Side-chain requirements of a minibinder against an Aha1-like domain

A binder at this site had to cover exposed tryptophans, prolines and an isoleucine while accommodating the charged and amide side chains around them. Burying nonpolar surface is generally favorable, whereas taking a polar group out of water is costly unless it finds a new partner. The target was the Activator of Hsp90 ATPase homologue 1/2-like C-terminal domain-containing protein from unclassified Elusimicrobiota, and the binder was a 64-residue minibinder. All structures and binding outcomes described here came from computational prediction, not from measurement.

Target sequence: MSMMHSPDIDIQVVIDRPVDKVFEAWIKPELLEQWLARKARVEPAPGGAYEMFWDIENPAINSTQGCRIADIVPNAELSFNWRGPEPYSSVMGCATRVFVRLEPRGASTLLRFVHTGWGAGQQWEEARLWMAETWRKAIENLKSFLESSEKMLDNLSMN

Starting binder sequence: KNYTPEELAQRAKNRKQLAEKEADLAELRRQYEASGGGGNAAHLEILIMMTELVVAYLKRELAQ

Modelled complex:
């Protein structure tokens, strides 16, 4: 019998950068602050902080403060707890989990993104739908961010 | 509707936050347009989406 509650958010994209550059964009605060958040705090180890801040002065309203890394395998895997801003922060707490998996594709990377742990009911469904659209935009922006820097350097190196 | 003193205090806080977030949103939109929406400003798009949600939330809370 298949699962009957809210489906996972499941996104796959090919990014024309190598796995190490894509992985760094998920763990280095200075990079996260270019494509995802206003401020980031990351301690890149199991149980380490994975905290994104969109409202620095009122993190209870709009941050992932308190979220932590579950698993980390350099250049391959990262998983962490997640939540959205209010009103979804109150519904979600830190109950959901994101899995990021990276697979080399020559000089490119296949990014596999799953956000799971969605509860049942209208408030959870509203949170999931909003989060799915937001993650889709964020991952599109990650791809553009990473590829734009490489295209500029490639152009400068051509003779 | 009759509000408790605690509810009145929370409503005053929510009104102040709403005004601040609406101003933030207007500034974020100006910054995003000025940047052309490029990769180095990609977090601004996410921040706009987040701020729009919080504004809608605060408006709903104050309408009750």
């Amino acid at each position: 019998m298949s699962m009957m509650h809210s489906p996972d958010i499941d996104i796959q994209v090919v990014i024309d950068r190598p796995v190490d550059k894509v992985f760094e964009a998920w763990i280095k605060p200075e990079l996260l602050e270019q494509w995802l958040a206003r401020k980031a705090r990351v301690e890149p180890a199991p149980g380490g902080a994975y905290e994104m801040f969109w409202d620095i002065e009122n993190p209870a309203i709009n941050s992932t403060q308190g979220c932590r890394i579950a698993d980390i395998v350099p250049n391959a895997e990262l998983s962490f707890n997640w939540r959205g801003p209010e009103p979804y922060s109150s519904v979600m707490g830190c109950a959901t989990r994101v899995f990021v998996r990276l697979e080399p594709r020559g000089a490119s990377t296949l990014l596999r993104f799953v956000h799971t742990g969605w509860g049942a009911g209208q408030q959870w469904e509203e949170a999931r739908l909003w989060m799915a659209e937001t993650w889709r935009k964020a991952i599109e922006n990650l791809k553009s961010f990473l590829e734009s820097s490489e295209k500029m350097l490639d152009n400068l190196s051509m003779n | 509707k009759n509000y408790t003193p605690e509810e009145l205090a929370q409503r005053a806080k929510n009104r102040k936050q709403l005004a601040e977030k609406e101003a933030d949103l207007a500034e974020l939109r100006r910054q995003y347009e000025a940047s052309g929406g490029g990769g180095n400003a990609a977090h601004l798009e996410i921040l706009i989406m987040m701020t729009e949600l919080v504004v809608a939330y605060l408006k709903r809370e104050l309408a009750q």

The starting binder engaged the target mainly through its second helix, from A42 to Y57, while K21 on its first helix formed a salt bridge with target D55. Each round was compared with the parent sequence, meaning the best design up to that point.

In round 1, E45Q/M50E was predicted to destabilize the complex severely. Binder E45 had formed a salt bridge with target K137, and binder M50 had rested against target W54 and W130. The variant could not be placed reliably on the target. Either the lost ion pair or a carboxylate beside two indole rings could have been responsible, and the starting sequence remained the parent.

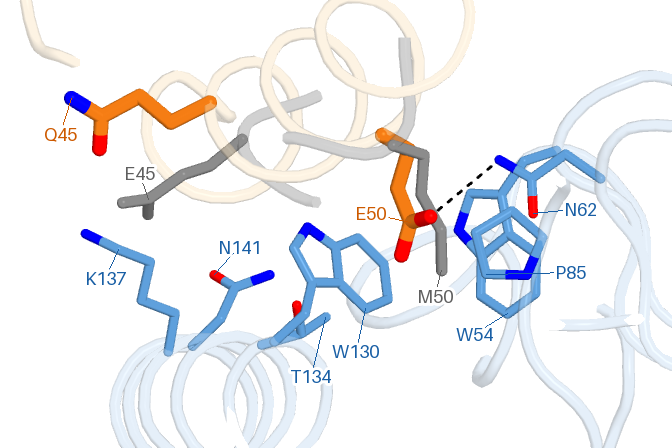
E45Q/M50E near target W54, W130 and K137, with old side chains in gray, new ones in orange and target residues in blue. Each close-up shows one of several predicted models, with close polar atoms joined by dashes; the text goes by what most predictions agree on, which may be fewer bonds.

In round 2, M50Y was predicted to boost binding greatly. The tyrosine kept the methionine's contacts with target W54 and W130, added P85 and T134, and hydrogen-bonded through its backbone to target N62. Binder V54 also came into contact with N62. A broad, rigid ring probably filled this largely nonpolar pocket better than a slender thioether chain. This variant became the parent sequence.

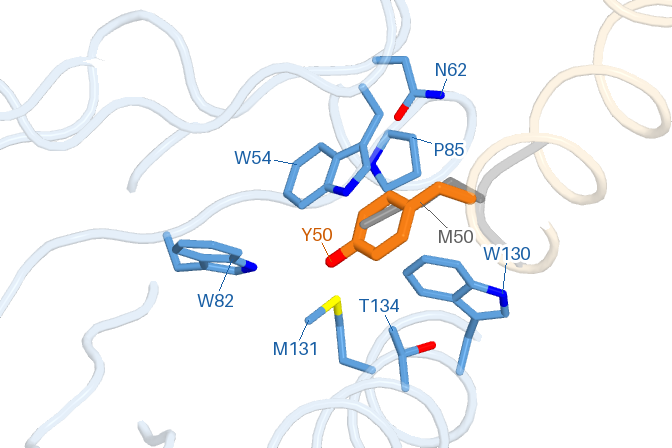
M50Y among target W54, N62, P85, W130 and T134.

Round 3 introduced L47F, and predicted affinity was essentially unchanged. Like the leucine, the phenylalanine lay against target A37 and R38, and it also reached target W54. Meanwhile, binder A42 lost contact with target N141, and binder H43 lost a hydrogen bond to the backbone of target E33. The gains and losses may have cancelled, and the mutation was not kept.

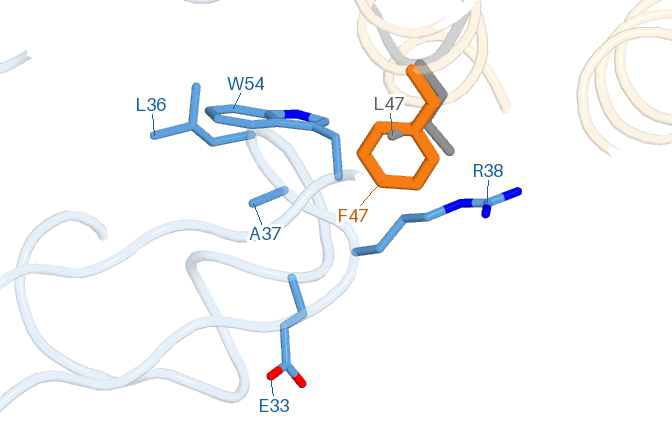
L47F beside target A37, R38 and W54.

I46V, in round 4, was predicted to bind about as tightly as the parent sequence. Valine covered target K137 and A138 as isoleucine had, suggesting that the extra carbon was dispensable on this part of the target helix. Binder Q17 gained a hydrogen bond to target N58 without evident benefit. The parent was retained.

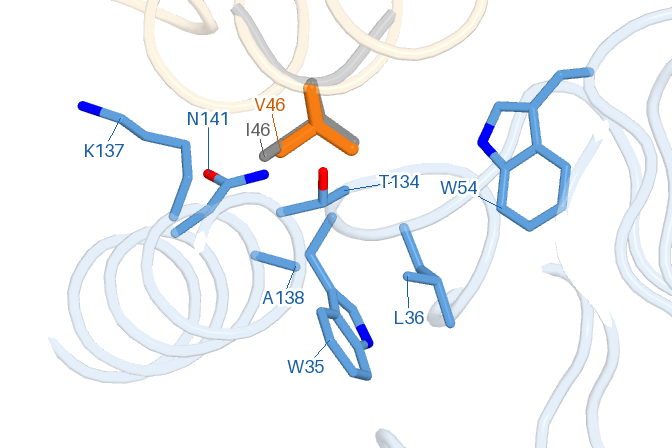
I46V facing target K137 and A138.

With A42K/Y57W in round 5, predicted affinity increased. Binder K42 kept the alanine's contact with target N141 and extended to S144. Binder W57 lay on target I61, E86 and P87, as the tyrosine had. Elsewhere, binder Q17 gained a hydrogen bond to target N58, and binder L58 left target I61. The lysine's reach or the indole's larger face may have helped, but neither mutation was tested alone. Both were carried into the new parent sequence.

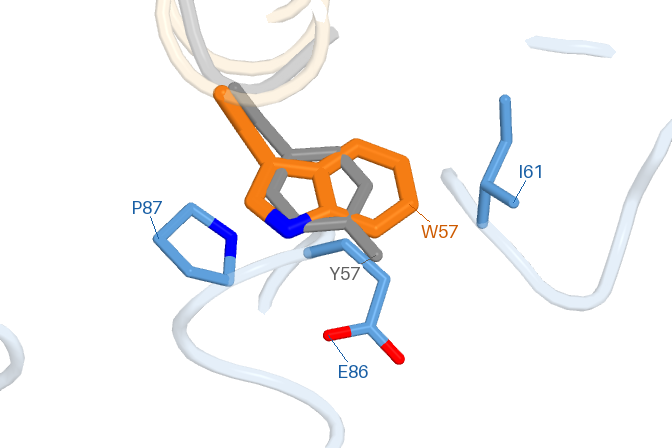
Y57W against target I61, E86 and P87.

In round 6, R60D was predicted neither to stabilize nor to destabilize the complex. The arginine had only grazed target P87, and the aspartate made no lasting contact. Tolerance of a charge reversal suggested that this position lay at the margin of the interface. The mutation was not adopted.

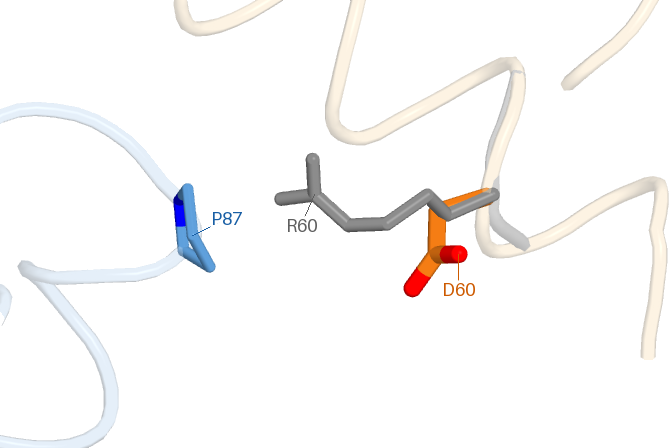
R60D near target P87.

Q17W/E20T, in round 7, left predicted affinity about where it had been. Binder W17 preserved the glutamine's hydrogen bond to target N58 and added packing against N58 and I61, while binder T20 gave up the glutamate's faint contact with N58. The added surface on the first helix brought no net advantage, and the parent stood.

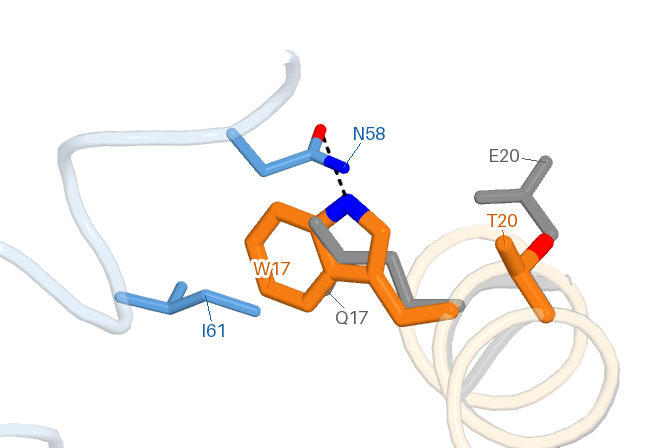
Q17W/E20T beside target N58 and I61.

Round 8 tested A23E, which was predicted to have no appreciable effect on binding. Neither residue at this first-helix position engaged the target consistently, so the new carboxylate presumably remained in water. Alanine was retained.

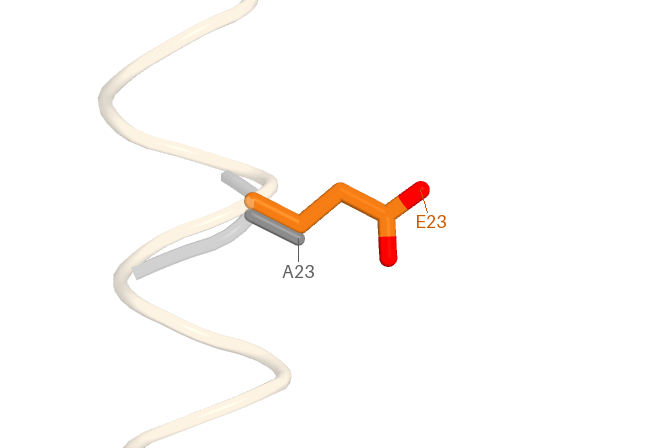
A23E, with no target residue close enough to be drawn.

In round 9, K42R/E45R was predicted to diminish binding. Binder R42 still touched target N141 and S144 and added a hydrogen bond from its backbone to N141. Binder R45 exchanged the glutamate's salt bridge with target K137 for one with target E140, yet still lay against K137. Binder D24 gained a salt bridge with target R38, whereas binder H43 withdrew from target L36 and A37. Placing a positive charge against K137 may have outweighed the new ion pairs, although this mutation was not isolated. Both were discarded.

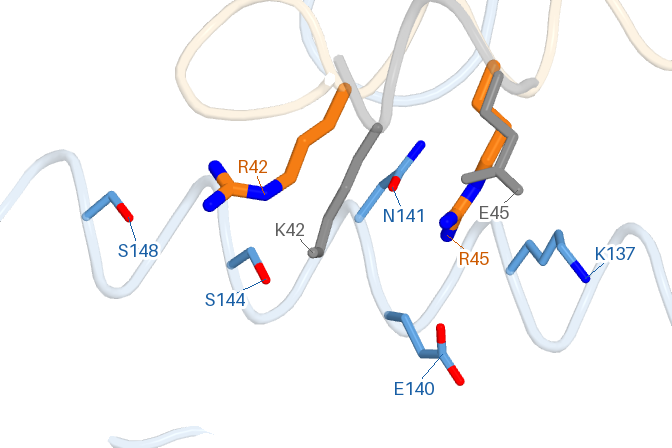
K42R/E45R near target K137, E140, N141 and S144.

The round 10 variant, L47Q/V54L, was predicted to bind far more weakly. Binder Q47 lost the leucine's contact with target A37, kept R38, and touched target W54, hydrogen-bonding to its backbone. Binder L54 kept target I61 but lost the valine's contact with N62. Binder Y50 also lost its hydrogen bond to N62, and binder H43 moved off target L36 and A37. An amide in a formerly nonpolar contact, or a longer side chain one turn from Y50, may have unsettled the helix. The parent sequence was unchanged.

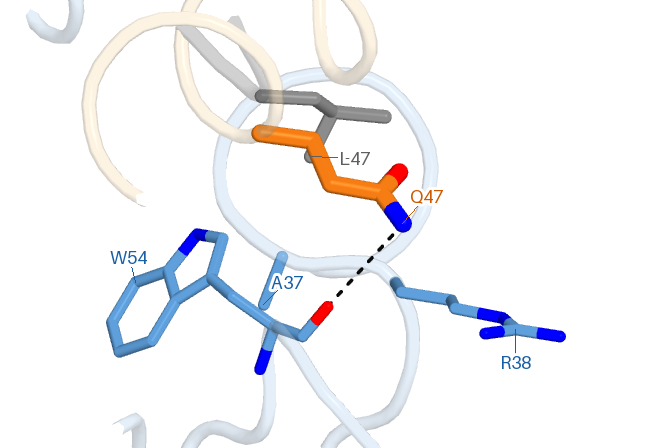
L47Q beside target A37, R38 and W54.

For H43T in round 11, predicted affinity neither rose nor fell appreciably. The histidine had lain along target Q34 through A37, hydrogen-bonding to the backbones of E33 and A37. The smaller threonine touched target W35 and bonded instead to the Q34 backbone and to N141. Its hydroxyl apparently supplied an adequate alternative, so the histidine's particular contacts did not seem essential. The mutation was not carried forward.

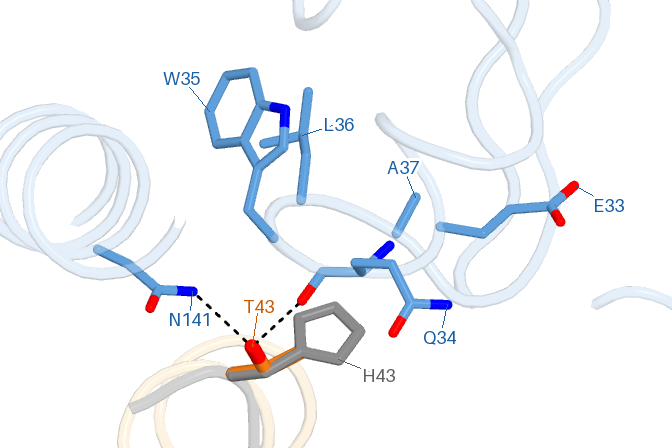
H43T near target E33, Q34, W35, L36, A37 and N141.

Round 12 introduced E20K, which was predicted to bind much like the parent sequence. The glutamate had scarcely reached target N58, whereas the lysine formed a salt bridge with target E57. Exposed ion pairs often yield little because water already solvates both partners well, which may have been the case here. The parent was kept.

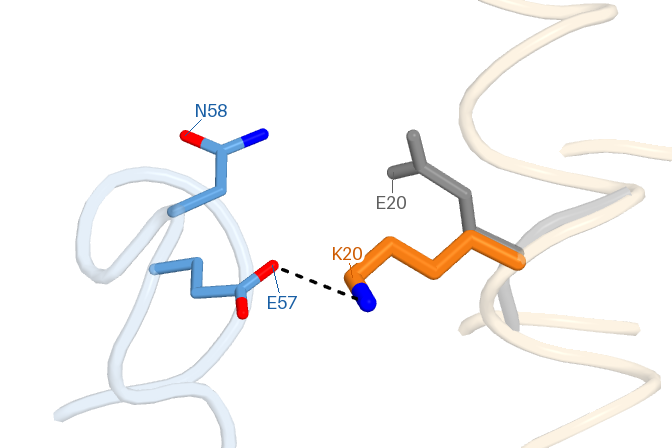
E20K near target E57 and N58.

In round 13, I46Q was predicted to destabilize the complex. The glutamine still lay against target K137 and A138 and even added a hydrogen bond to the A138 backbone. Since valine had been tolerated, the position probably favored a branched hydrocarbon, and the new bond may not have repaid the cost of desolvating an amide. Isoleucine was retained.

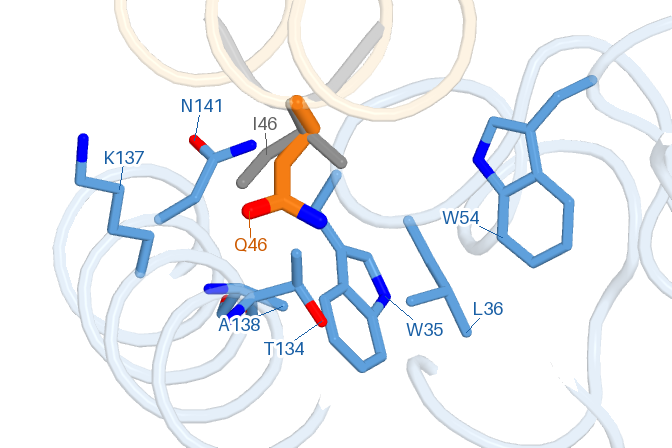
I46Q facing target K137 and A138.

Predicted affinity decreased with Q17H/L47Y in round 14. Binder H17 kept the hydrogen bond to target N58, added one to D55, and packed against N58 and I61. Binder Y47 added target W54 to the leucine's contacts and hydrogen-bonded to the backbones of target E33 and A37, while binder H43 lost its bonds to those same residues. The tyrosine thus seemed to take over existing partners, but the contacts did not clearly explain the decline. Neither mutation was kept.

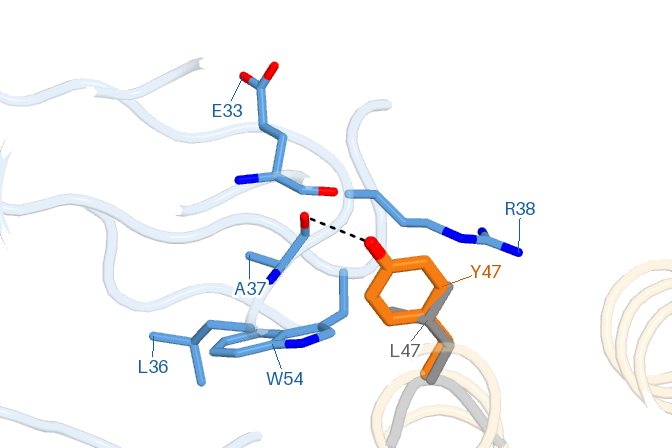
L47Y beside target E33, A37, R38 and W54.

Y50K, in round 15, was predicted to diminish binding drastically. The tyrosine had been surrounded by target W54, N62, P85, W130 and T134, whereas the lysine variant had no dependable binding mode. A flexible, charged chain was probably a poor substitute for a ring in this pocket, and tyrosine was retained.

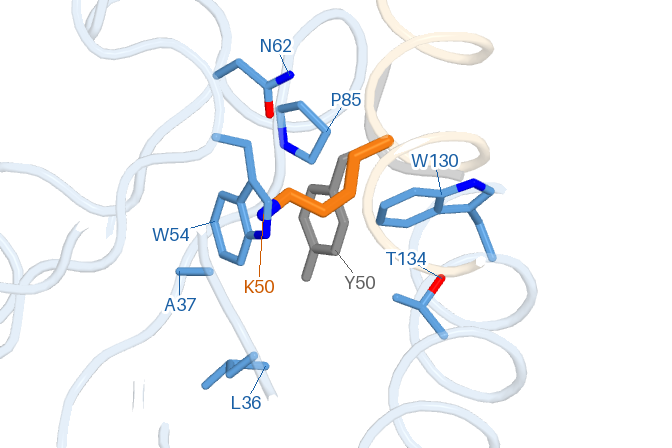
Y50K, overlaid on the parent's pose, among target W54, N62, P85, W130 and T134.

In round 16, H43R/V54R was predicted to bind much more weakly. Binder R43 kept only the bond to the target E33 backbone and the contact with Q34. Binder R54 stayed on target I61 and formed a salt bridge with E86, but left N62. The hydrogen bonds from binder Y50 to target N62 and from binder Q17 to target N58 also disappeared. As in round 10, a larger residue at binder position 54 coincided with the loss of N62, suggesting limited room there, though both rounds included a second mutation. The variant was discarded.

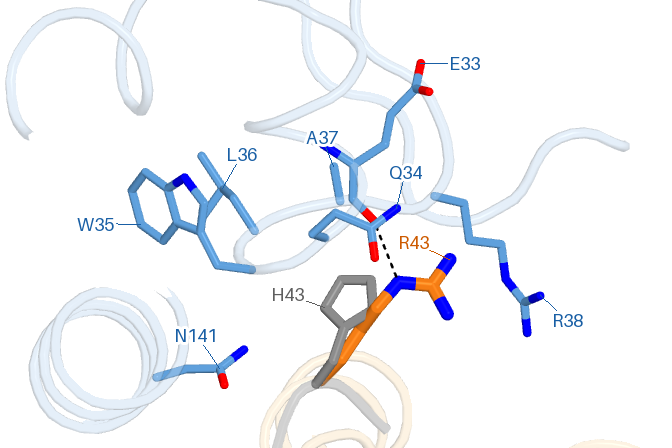
H43R near target E33, Q34, W35, L36 and A37.

Round 17 combined K21E/L53I, and predicted affinity decreased sharply. Binder K21 had paired with target D55, and binder L53 had nestled among target P85, P87, Y88 and W130. No credible bound arrangement emerged for the variant. Repulsion from D55 or a poor fit of the β-branched isoleucine could each have contributed. The parent sequence was kept.

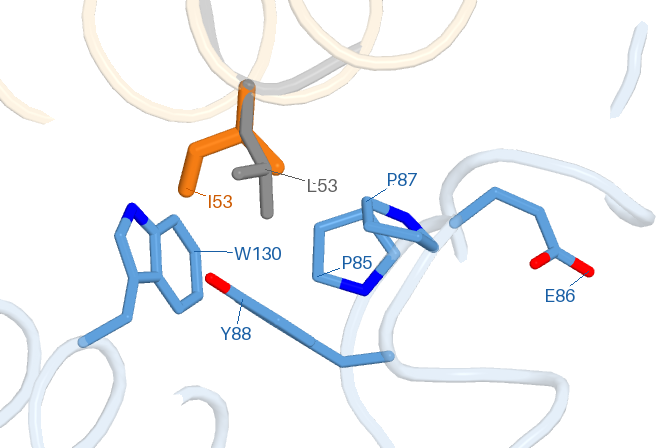
L53I, overlaid on the parent's pose, among target P85, P87, Y88 and W130.

In round 18, Y50A was predicted to destabilize the complex greatly, and the variant's position on the target was left uncertain. A methyl group could hardly span target W54, P85, W130 and T134 as the tyrosine had. Because alanine introduced no charge, the result suggested that the pocket needed to be filled, and tyrosine again stayed.

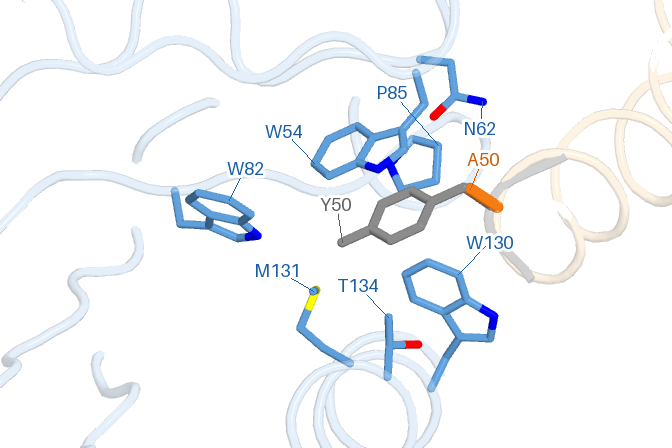
Y50A, overlaid on the parent's pose, among target W54, P85, W130 and T134.

The best design overall was the round 5 variant, carrying A42K/M50Y/Y57W. It had a confidently modelled interface and was predicted to bind far more tightly than the starting binder.

Final binder sequence: KNYTPEELAQRAKNRKQLAEKEADLAELRRQYEASGGGGNAKHLEILIMYTELVVAWLKRELAQ

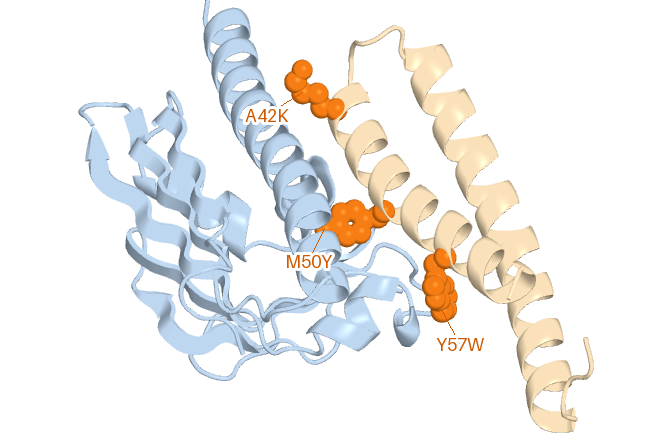
The final complex, with the target in pale blue, the binder in pale orange and the side chains that differ from the start as orange spheres.

Overall, the predictions favored a second helix anchored by a large, uncharged residue at binder position 50, against target W54 and W130. Tyrosine did best, methionine was workable, and lysine and alanine were strongly disfavored. Binder position 46 favored isoleucine or valine over glutamine, and position 47 accepted leucine or phenylalanine. K42 and W57 were beneficial as a pair, and position 43 accommodated histidine or threonine. Binder M49, which lay on target E133, T134 and K137, was never varied.

Evidence from double mutations, which was less direct, favored keeping binder V54 small, L53 against the target's proline-containing loop, E45 opposite target K137 and K21 opposite target D55. Changes at binder positions 17, 20, 23 and 60 offered no predicted gain. The predictions argued chiefly against placing charges or amides in the nonpolar center of the interface, and against trading close packing for additional hydrogen bonds or salt bridges.